# A minibinder for a Cytophagales AAA family ATPase

The target is an AAA family ATPase from Cytophagales, or possibly one domain of it: MIIIVFGLPGVGKSFFAKSLAQKLKAKYLNTDIIRNEKYEHFDYNEHNKTDVYKHLINEMYNYAHSKKDLVLDGTFYKKRIREAFLKLSNDLNIKLNWIEITADEDVVKGRLSEKREHSEADYNVYLKIKEDFEPINTHEYLSLKSTNFNMDDMIKKAIDFINDK

The starting binder has 83 residues: QRSKRRRLRSVFRRFEEIKKSGDESNRNLYFNLFIAAFLLYLDGDDDDFDDDDDDDESDEALLDRILEVAKAFRSLYLRAANQ

This is the structural model for those sequences.
């Protein structure tokens, strides 16, 4: 099975996804392309996207043979991207489980302000992606709100969701 | 964007040429063509609303064609694994 952990930057998505992967003994892959947009001066942002997606798709093909569970971590904020991976996974006969991680905006703002550089660019990226985040109406997903203190509860709910399907 | 769609069409043309050649030793080439096409599809949404695009093919039709490239690769991959 493949689990897609998705949501806005700064919501604690990666920490949850790594913890879930460890609990499930699954492979963890990070596909967060938003960090690459900060390097607009490097053509290698495009190269980094290519390498990340190439690696992700290669691991999906390996799953079809190895049956090793996979936890994917990315924003997946565009319907175009979600539908492309849904169609690919259906072609490979792989079930996707979608888990959204959210957080209250003041929690996100606090987390993003801990960086050394001025965090206005990071918060502006969060706001732009939040505004551009296309609604999900084509597949079932679980939504979990991250706080500073609820990781064990989030993991339990995620496992119950995965096993119920 | 029109240049991304032109590149995508070039990838499809190259795929059809290789498929007609019958050279199954090129499965990595099919995978690389699939990846190139898929990434061009994924990247085609942010700055492409110049009104220069006159391509009539829908996004769903494009994605289906890209996945046909993936099926060709998968078929070759499965035959190699059984040998």
């Amino acid at each position: 099975m493949i689990i897609i952990v998705f949501g806005l930057p700064g919501v604690g998505k990666s920490f949850f996804a790594k913890s879930l992967a460890q609990k499930l003994k699954a492979k963890y892959l990070n596909t967060d392309i938003i960090r690459n947009e900060k390097y607009e001066h490097f053509d290698y942002n495009e190269h980094n996207k290519t390498d990340v997606y190439k690696h992700l798709i290669n691991e999906m093909y390996n799953y079809a043979h190895s049956k090793k569970d996979l936890v994917l971590d990315g924003t997946f904020y565009k319907k175009r991207i979600r539908e492309a991976f849904l169609k690919l996974s259906n072609d490979l006969n792989i079930k996707l489980n979608w888990i959204e991680i959210t957080a209250d905006e003041d929690v996100v703002k606090g987390r993003l302000s801990e960086k050394r550089e001025h965090s206005e660019a990071d918060y502006n990226v969060y706001l732009k992606i939040k505004e551009d985040f296309e609604p999900i109406n084509t597949h079932e997903y679980l939504s979990l709100k991250s706080t500073n203190f609820n990781m064990d509860d989030m993991i339990k709910k995620a496992i119950d969701f995965i096993n119920d399907k | 964007q029109r240049s991304k769609r032109r590149r995508l069409r070039s990838v499809f043309r190259r795929f059809e040429e290789i498929k007609k050649s019958g050279d199954e030793s090129n499965r990595n080439l099919y995978f690389n063509l699939f990846i190139a096409a898929f990434l061009l599809y994924l990247d085609g949404d942010d700055d492409d609303f110049d009104d220069d695009d006159d391509d009539d093919e829908s996004d769903e039709a494009l994605l289906d064609r890209i996945l046909e490239v993936a099926k060709a690769f998968r078929s070759l991959y499965l035959r190699a694994a059984n040998q």

The site is largely helical. The target presents a hydrophobic surface formed by Tyr53, Ile57, Tyr61, Ile81, Ala84, Phe85 and Leu88, bordered by the charged Lys54, Arg80, Lys87 and Asp91. The binder meets it mainly with its second and third helices.

All structures and outcomes here are computed predictions, untested by experiment. Each step is compared with the parent sequence, meaning the best design up to that point.

## The hydrophobic center and the Lys87 edge

Step 1, Phe38Asn/Asp64Gln/Tyr77Trp, greatly reduces predicted binding. In the parent, binder Phe38 rests against target Ile57, Ala84 and Phe85, Asp64 forms a salt bridge with target Lys87, and Tyr77 leans on target His65. The variant has no reliable placement. A polar side chain in a hydrophobic patch and a lost charge pair are both plausible causes.

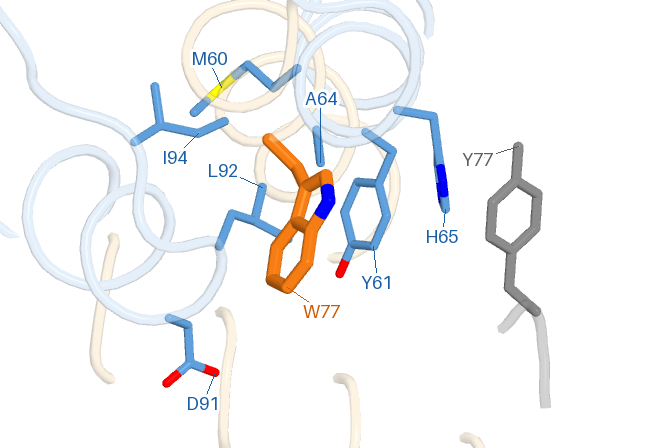
Tyr77Trp near target Tyr61 and His65, overlaid on the parent's pose, with the old side chain gray, the new one orange and target residues blue. Here and below, any dashes link polar atoms that lie close in one sampled model; only those that persist from model to model count as bonds in the text.

Step 2, Tyr41Trp/Asp46Phe/Arg74Tyr, is strongly disfavored by the calculation. Binder Tyr41 lies against target Arg80 and Ala84, Arg74 hydrogen-bonds to the backbone of target Asp91, and the loop residue Asp46 has no lasting partner. The larger aromatic side chains may not fit, but the model cannot settle on a complex that would show this.

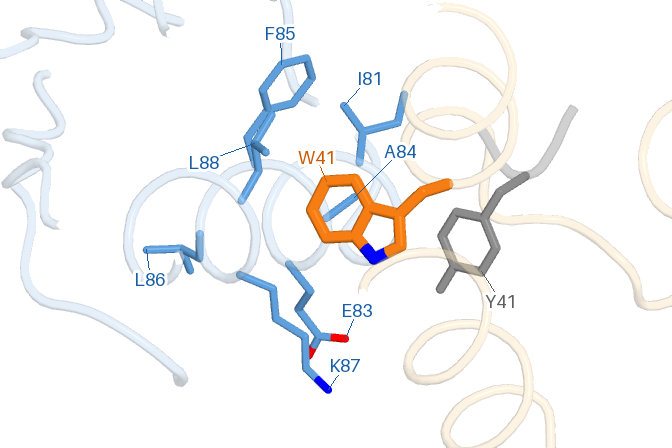
Tyr41Trp overlaid on the parent's pose, near target Glu83, Ala84 and Phe85.

In step 3, Asp64Ser alone makes the binder far less likely to bind, by the model. Serine is short and neutral, so it cannot keep the aspartate's salt bridge to target Lys87, and the binding mode becomes uncertain. This suggests that the charge pair helps anchor the third helix.

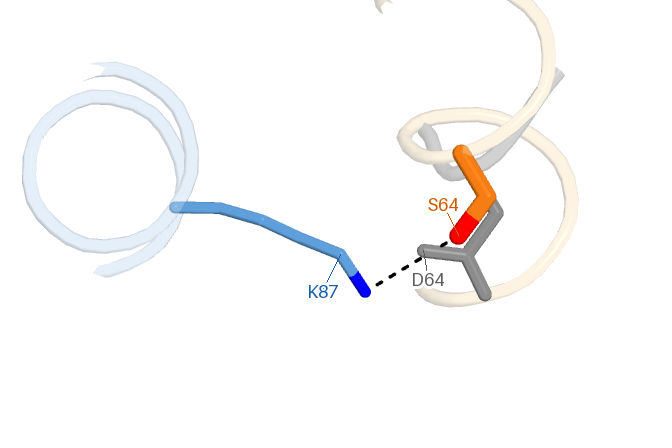
Asp64Ser beside target Lys87.

Step 4, Asn32Gln/Phe38Met/Lys71Tyr, is expected to reduce affinity sharply. In the parent, binder Asn32 hydrogen-bonds to target Lys54, and Lys71 only grazes target Asp91. Methionine keeps position 38 hydrophobic but lacks a flat ring to lay against the target. That may matter, although the mutations are tested together and no dependable complex emerges.

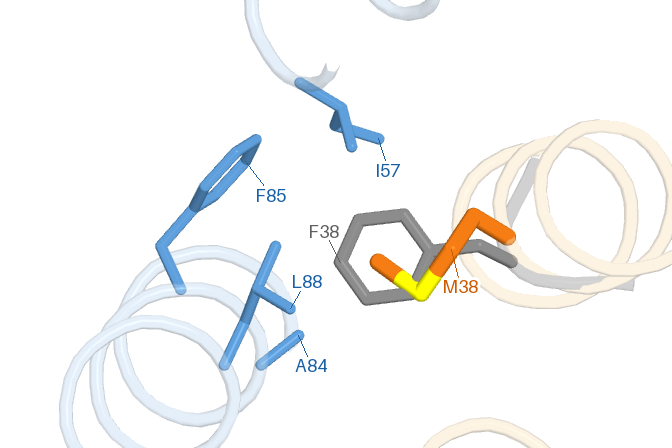
Phe38Met overlaid on the parent's pose, among target Ile57, Ala84, Phe85 and Leu88.

## Along the target helix from Thr50 to Tyr61

With Phe31His/Asp59Tyr/Phe73Trp, step 5 reduces predicted binding. Binder Phe31 rests on target Ile57 and Asn58, whereas histidine offers just a hydrogen bond to Asn58. Tyr59 touches target Arg80 without the aspartate's salt bridge, and Trp73 keeps the contact with target Tyr61. The binder shifts, and its Leu39 leaves target Thr50. The new contacts apparently do not repay the lost hydrophobic cover and charge pairing.

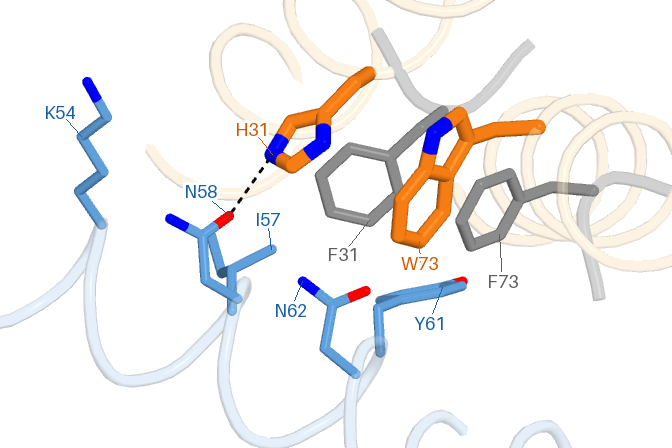
Phe31His and Phe73Trp with target Ile57, Asn58 and Tyr61.

Step 6, Asn32Leu/Leu39Ile/Leu63Met, is heavily disfavored by the calculation. Leucine cannot make binder Asn32's hydrogen bond to target Lys54. The other mutations reshape the side chains facing target Thr50 and Tyr53 (position 39) and target Ala84 and Lys87 (position 63). With the variant's position unresolved, the cause remains open.

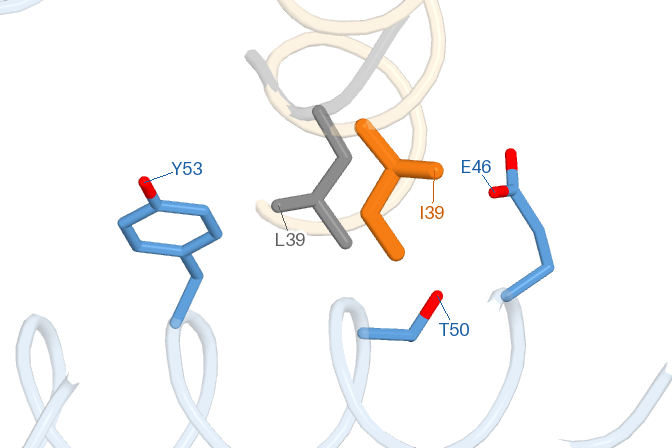
Leu39Ile overlaid on the parent's pose, near target Thr50 and Tyr53.

Step 7, Ile35Val/Asp46Ser/Lys71Arg, improves predicted binding. Binder Arg71 lies against target Asp91 and forms a salt bridge that the lysine did not, perhaps through the reach of its broad guanidinium group. The smaller Val35 keeps target Lys54 but gives up Ile57, while Ser46 only brushes target Arg80. Nearby, binder Phe31 and Phe34 gain target Tyr61, and Phe38 gains Leu88. The individual contributions cannot be separated, and all three mutations enter the parent sequence.

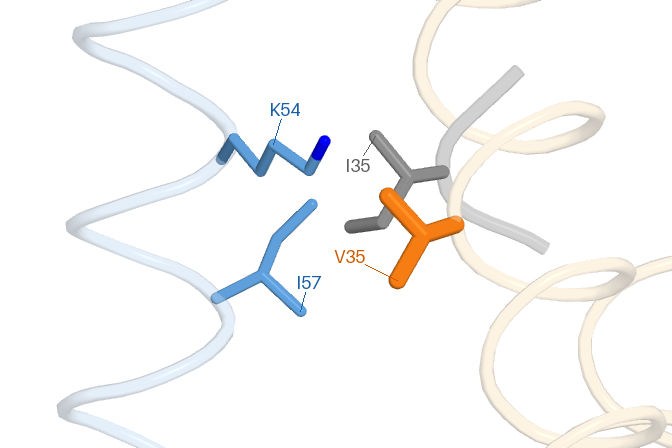
Ile35Val beside target Lys54 and Ile57.

Step 8, Phe34Glu/Glu60Pro/Ala70Gly, is expected to reduce affinity. Binder Phe34 spans target Ile57, Tyr61 and Leu88, while glutamate makes only a hydrogen bond to Tyr61. Pro60 loses the glutamate's salt bridge to target Lys87, and position 70 stays at the fringe of Tyr61. Binder Phe38 and Leu42 also lose target Phe85. Thinner hydrophobic contact is a likely cost, and proline and glycine both tend to destabilize helices.

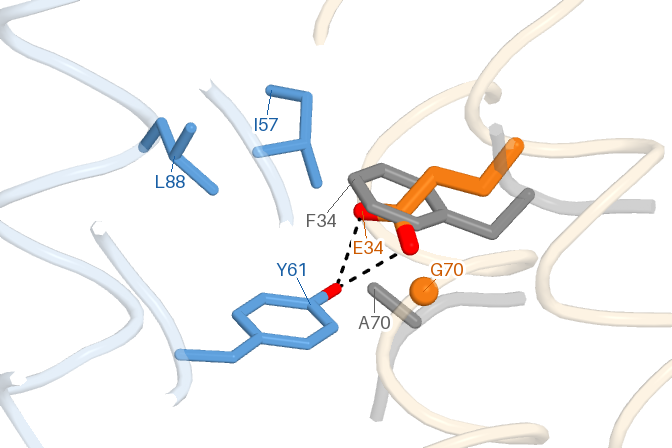
Phe34Glu and Ala70Gly with target Ile57, Tyr61 and Leu88.

## The rims of the site

After step 9, Phe49Tyr/Asp59Ser/Arg71Gln, the design is less likely to bind, by the model. Binder Tyr49 no longer holds the phenylalanine's contact with target Arg80. Ser59 reduces a salt bridge with that same arginine to a hydrogen bond, and Gln71 scarcely reaches target Asp91. The result is consistent with these rim positions needing charged partners for the target's charges.

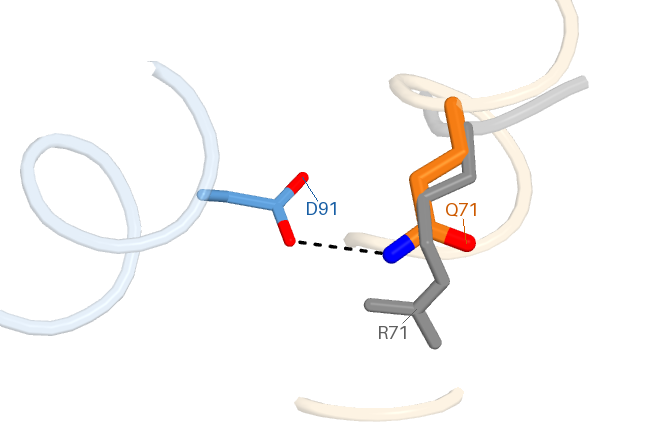
Arg71Gln beside target Asp91.

Step 10, Leu42Ile/Leu76Ala/Tyr77Arg, is favored by the calculation. Binder Tyr77 hydrogen-bonds to target His65 in the parent. Arginine instead lies along target Tyr61 and hydrogen-bonds to its backbone and to Asn62, a good use of a long side chain with a polar tip. Ile42 retains target Tyr53 and Ile81 but not Phe85, and position 76 has no regular partner either way. Binder Phe31 and Phe34 leave Tyr61, with Phe31 gaining target Lys54 and Asn58. Arg77 may supply the benefit, though it is not tested alone. All three mutations are carried forward.

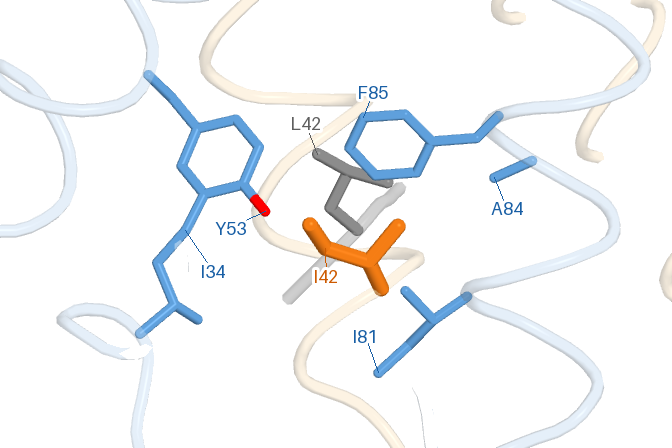
Leu42Ile near target Tyr53, Ile81 and Phe85.

Step 11, Arg74Asp, leaves predicted binding essentially unchanged, and the parent sequence is retained. Binder Arg74 touches target Tyr61 and Leu92 and engages Asp91 through a salt bridge and a hydrogen bond to its backbone. Aspartate keeps only the Tyr61 contact. The lost interactions therefore seem dispensable, possibly because binder Arg71 already pairs with Asp91.

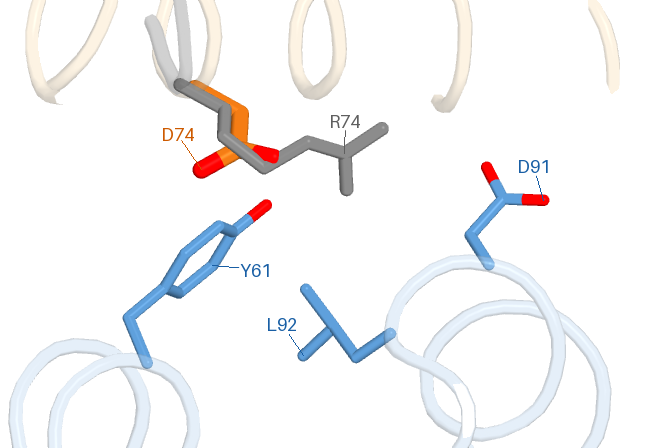
Arg74Asp with target Tyr61, Asp91 and Leu92.

## The face between Tyr61 and Lys87

Step 12, Phe34His/Arg71Leu/Phe73Trp, makes binding much less likely, by the model. Histidine brings polarity to binder position 34, which faces target Ile57 and Leu88. Leu71 cannot form the salt bridge to target Asp91, and Trp73 adds bulk by target Tyr61. Any of these could contribute, as the variant cannot be placed with confidence.

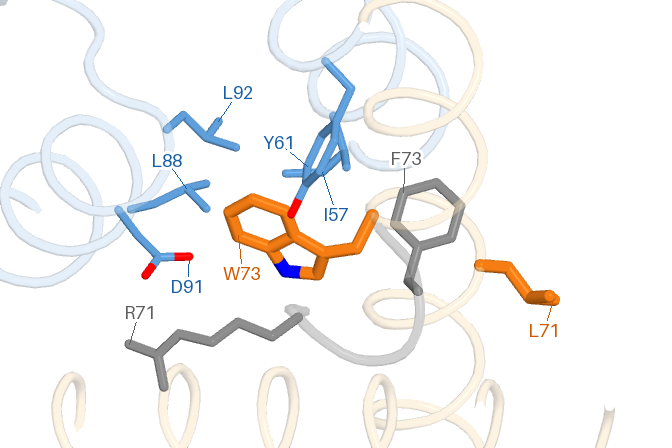
Phe73Trp and Arg71Leu overlaid on the parent's pose, near target Tyr61 and Asp91.

Predicted binding also drops steeply in step 13, Phe38Leu/Leu63Ile/Asp64Val. In the parent, binder Phe38 reaches target Tyr53, Ile57, Ala84, Phe85 and Leu88, a spread that leucine would struggle to cover. Ile63 changes the shape presented to target Ala84 and Lys87. No clear binding mode results, and losing the Asp64 salt bridge might be enough to account for that, as step 3 suggests.

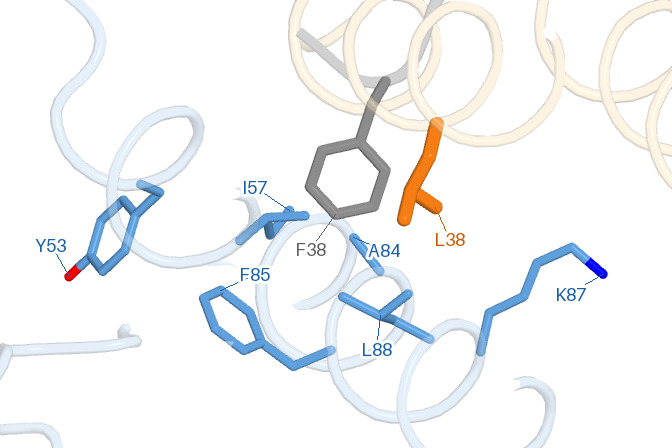
Phe38Leu among target Tyr53, Ile57, Ala84, Phe85 and Leu88.

Step 14, Asn32Met/Asp64Glu/Phe73Arg, is expected to reduce affinity greatly. Binder Asn32 now makes only glancing contact with target Lys54, while Phe73 still rests against target Tyr61. Glutamate preserves the charge at position 64, yet the complex is again poorly defined. Its extra length may misalign the pairing with target Lys87, or the other mutations may be responsible.

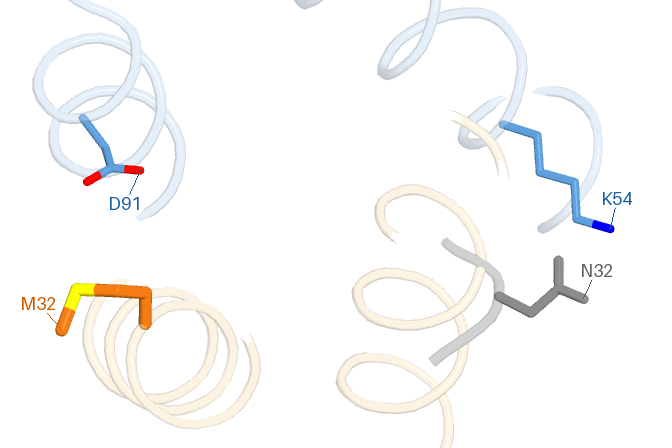
Asn32Met overlaid on the parent's pose, with target Lys54 and Asp91.

In step 15, Ile66Val improves predicted binding and is kept. Neither side chain at this third-helix position makes lasting contact with the target. Binder Phe34 regains target Tyr61, while Phe38 loses target Ile57 and Arg74 loses its salt bridge to target Asp91. These contacts do not clearly explain the gain, which may come from a small adjustment within the binder.

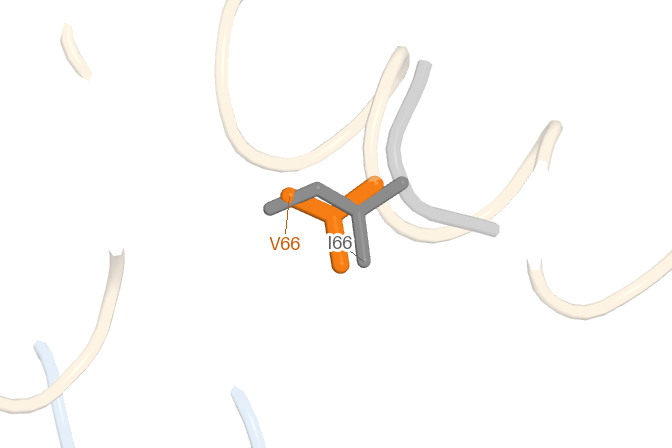
Ile66Val, with no target residue close enough to be drawn.

## The resulting interface

The best design overall is the one from step 15, carrying Ile35Val/Leu42Ile/Asp46Ser/Ile66Val/Lys71Arg/Leu76Ala/Tyr77Arg. Its predicted binding is greatly improved over the start, and the model is confident in its interface.

Its sequence is: QRSKRRRLRSVFRRFEEIKKSGDESNRNLYFNLFVAAFLLYIDGDSDDFDDDDDDDESDEALLDRVLEVARAFRSARLRAANQ

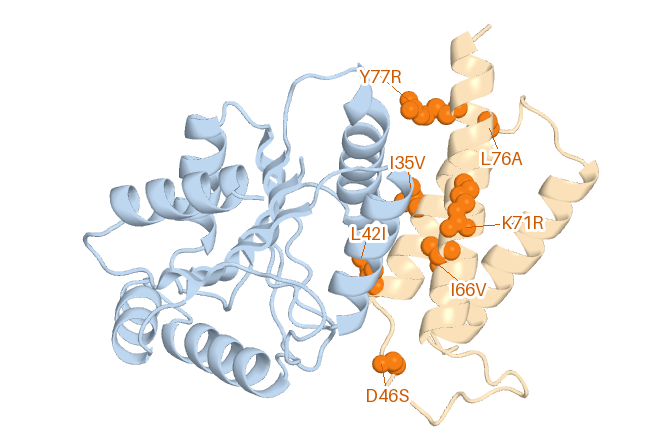
The whole final complex, with the target pale blue, the binder pale orange and side chains that differ from the start as orange spheres.

The predictions favor a binder that covers the target's hydrophobic surface with phenylalanines at positions 31, 34 and 38, supported by Tyr41 and the aliphatic Val35, Leu39, Ile42, Leu63 and Leu67. Around this center they favor matched charges: binder Asp59 for target Arg80, Asp64 for Lys87 and Arg71 for Asp91. At the Tyr61 end, they favor binder Phe73 together with Arg77, which adds hydrogen bonds to the target's backbone and Asn62.

Asp64 has the most direct support, since replacing it alone with serine is strongly disfavored, whereas position 74 tolerates even a charge reversal. The other interface preferences are inferred from combined mutations and modelled contacts. On that evidence, the calculation disfavors polar residues at binder positions 31, 34 and 38, non-aromatic replacements for Phe38, and neutral side chains at 59, 64 and 71.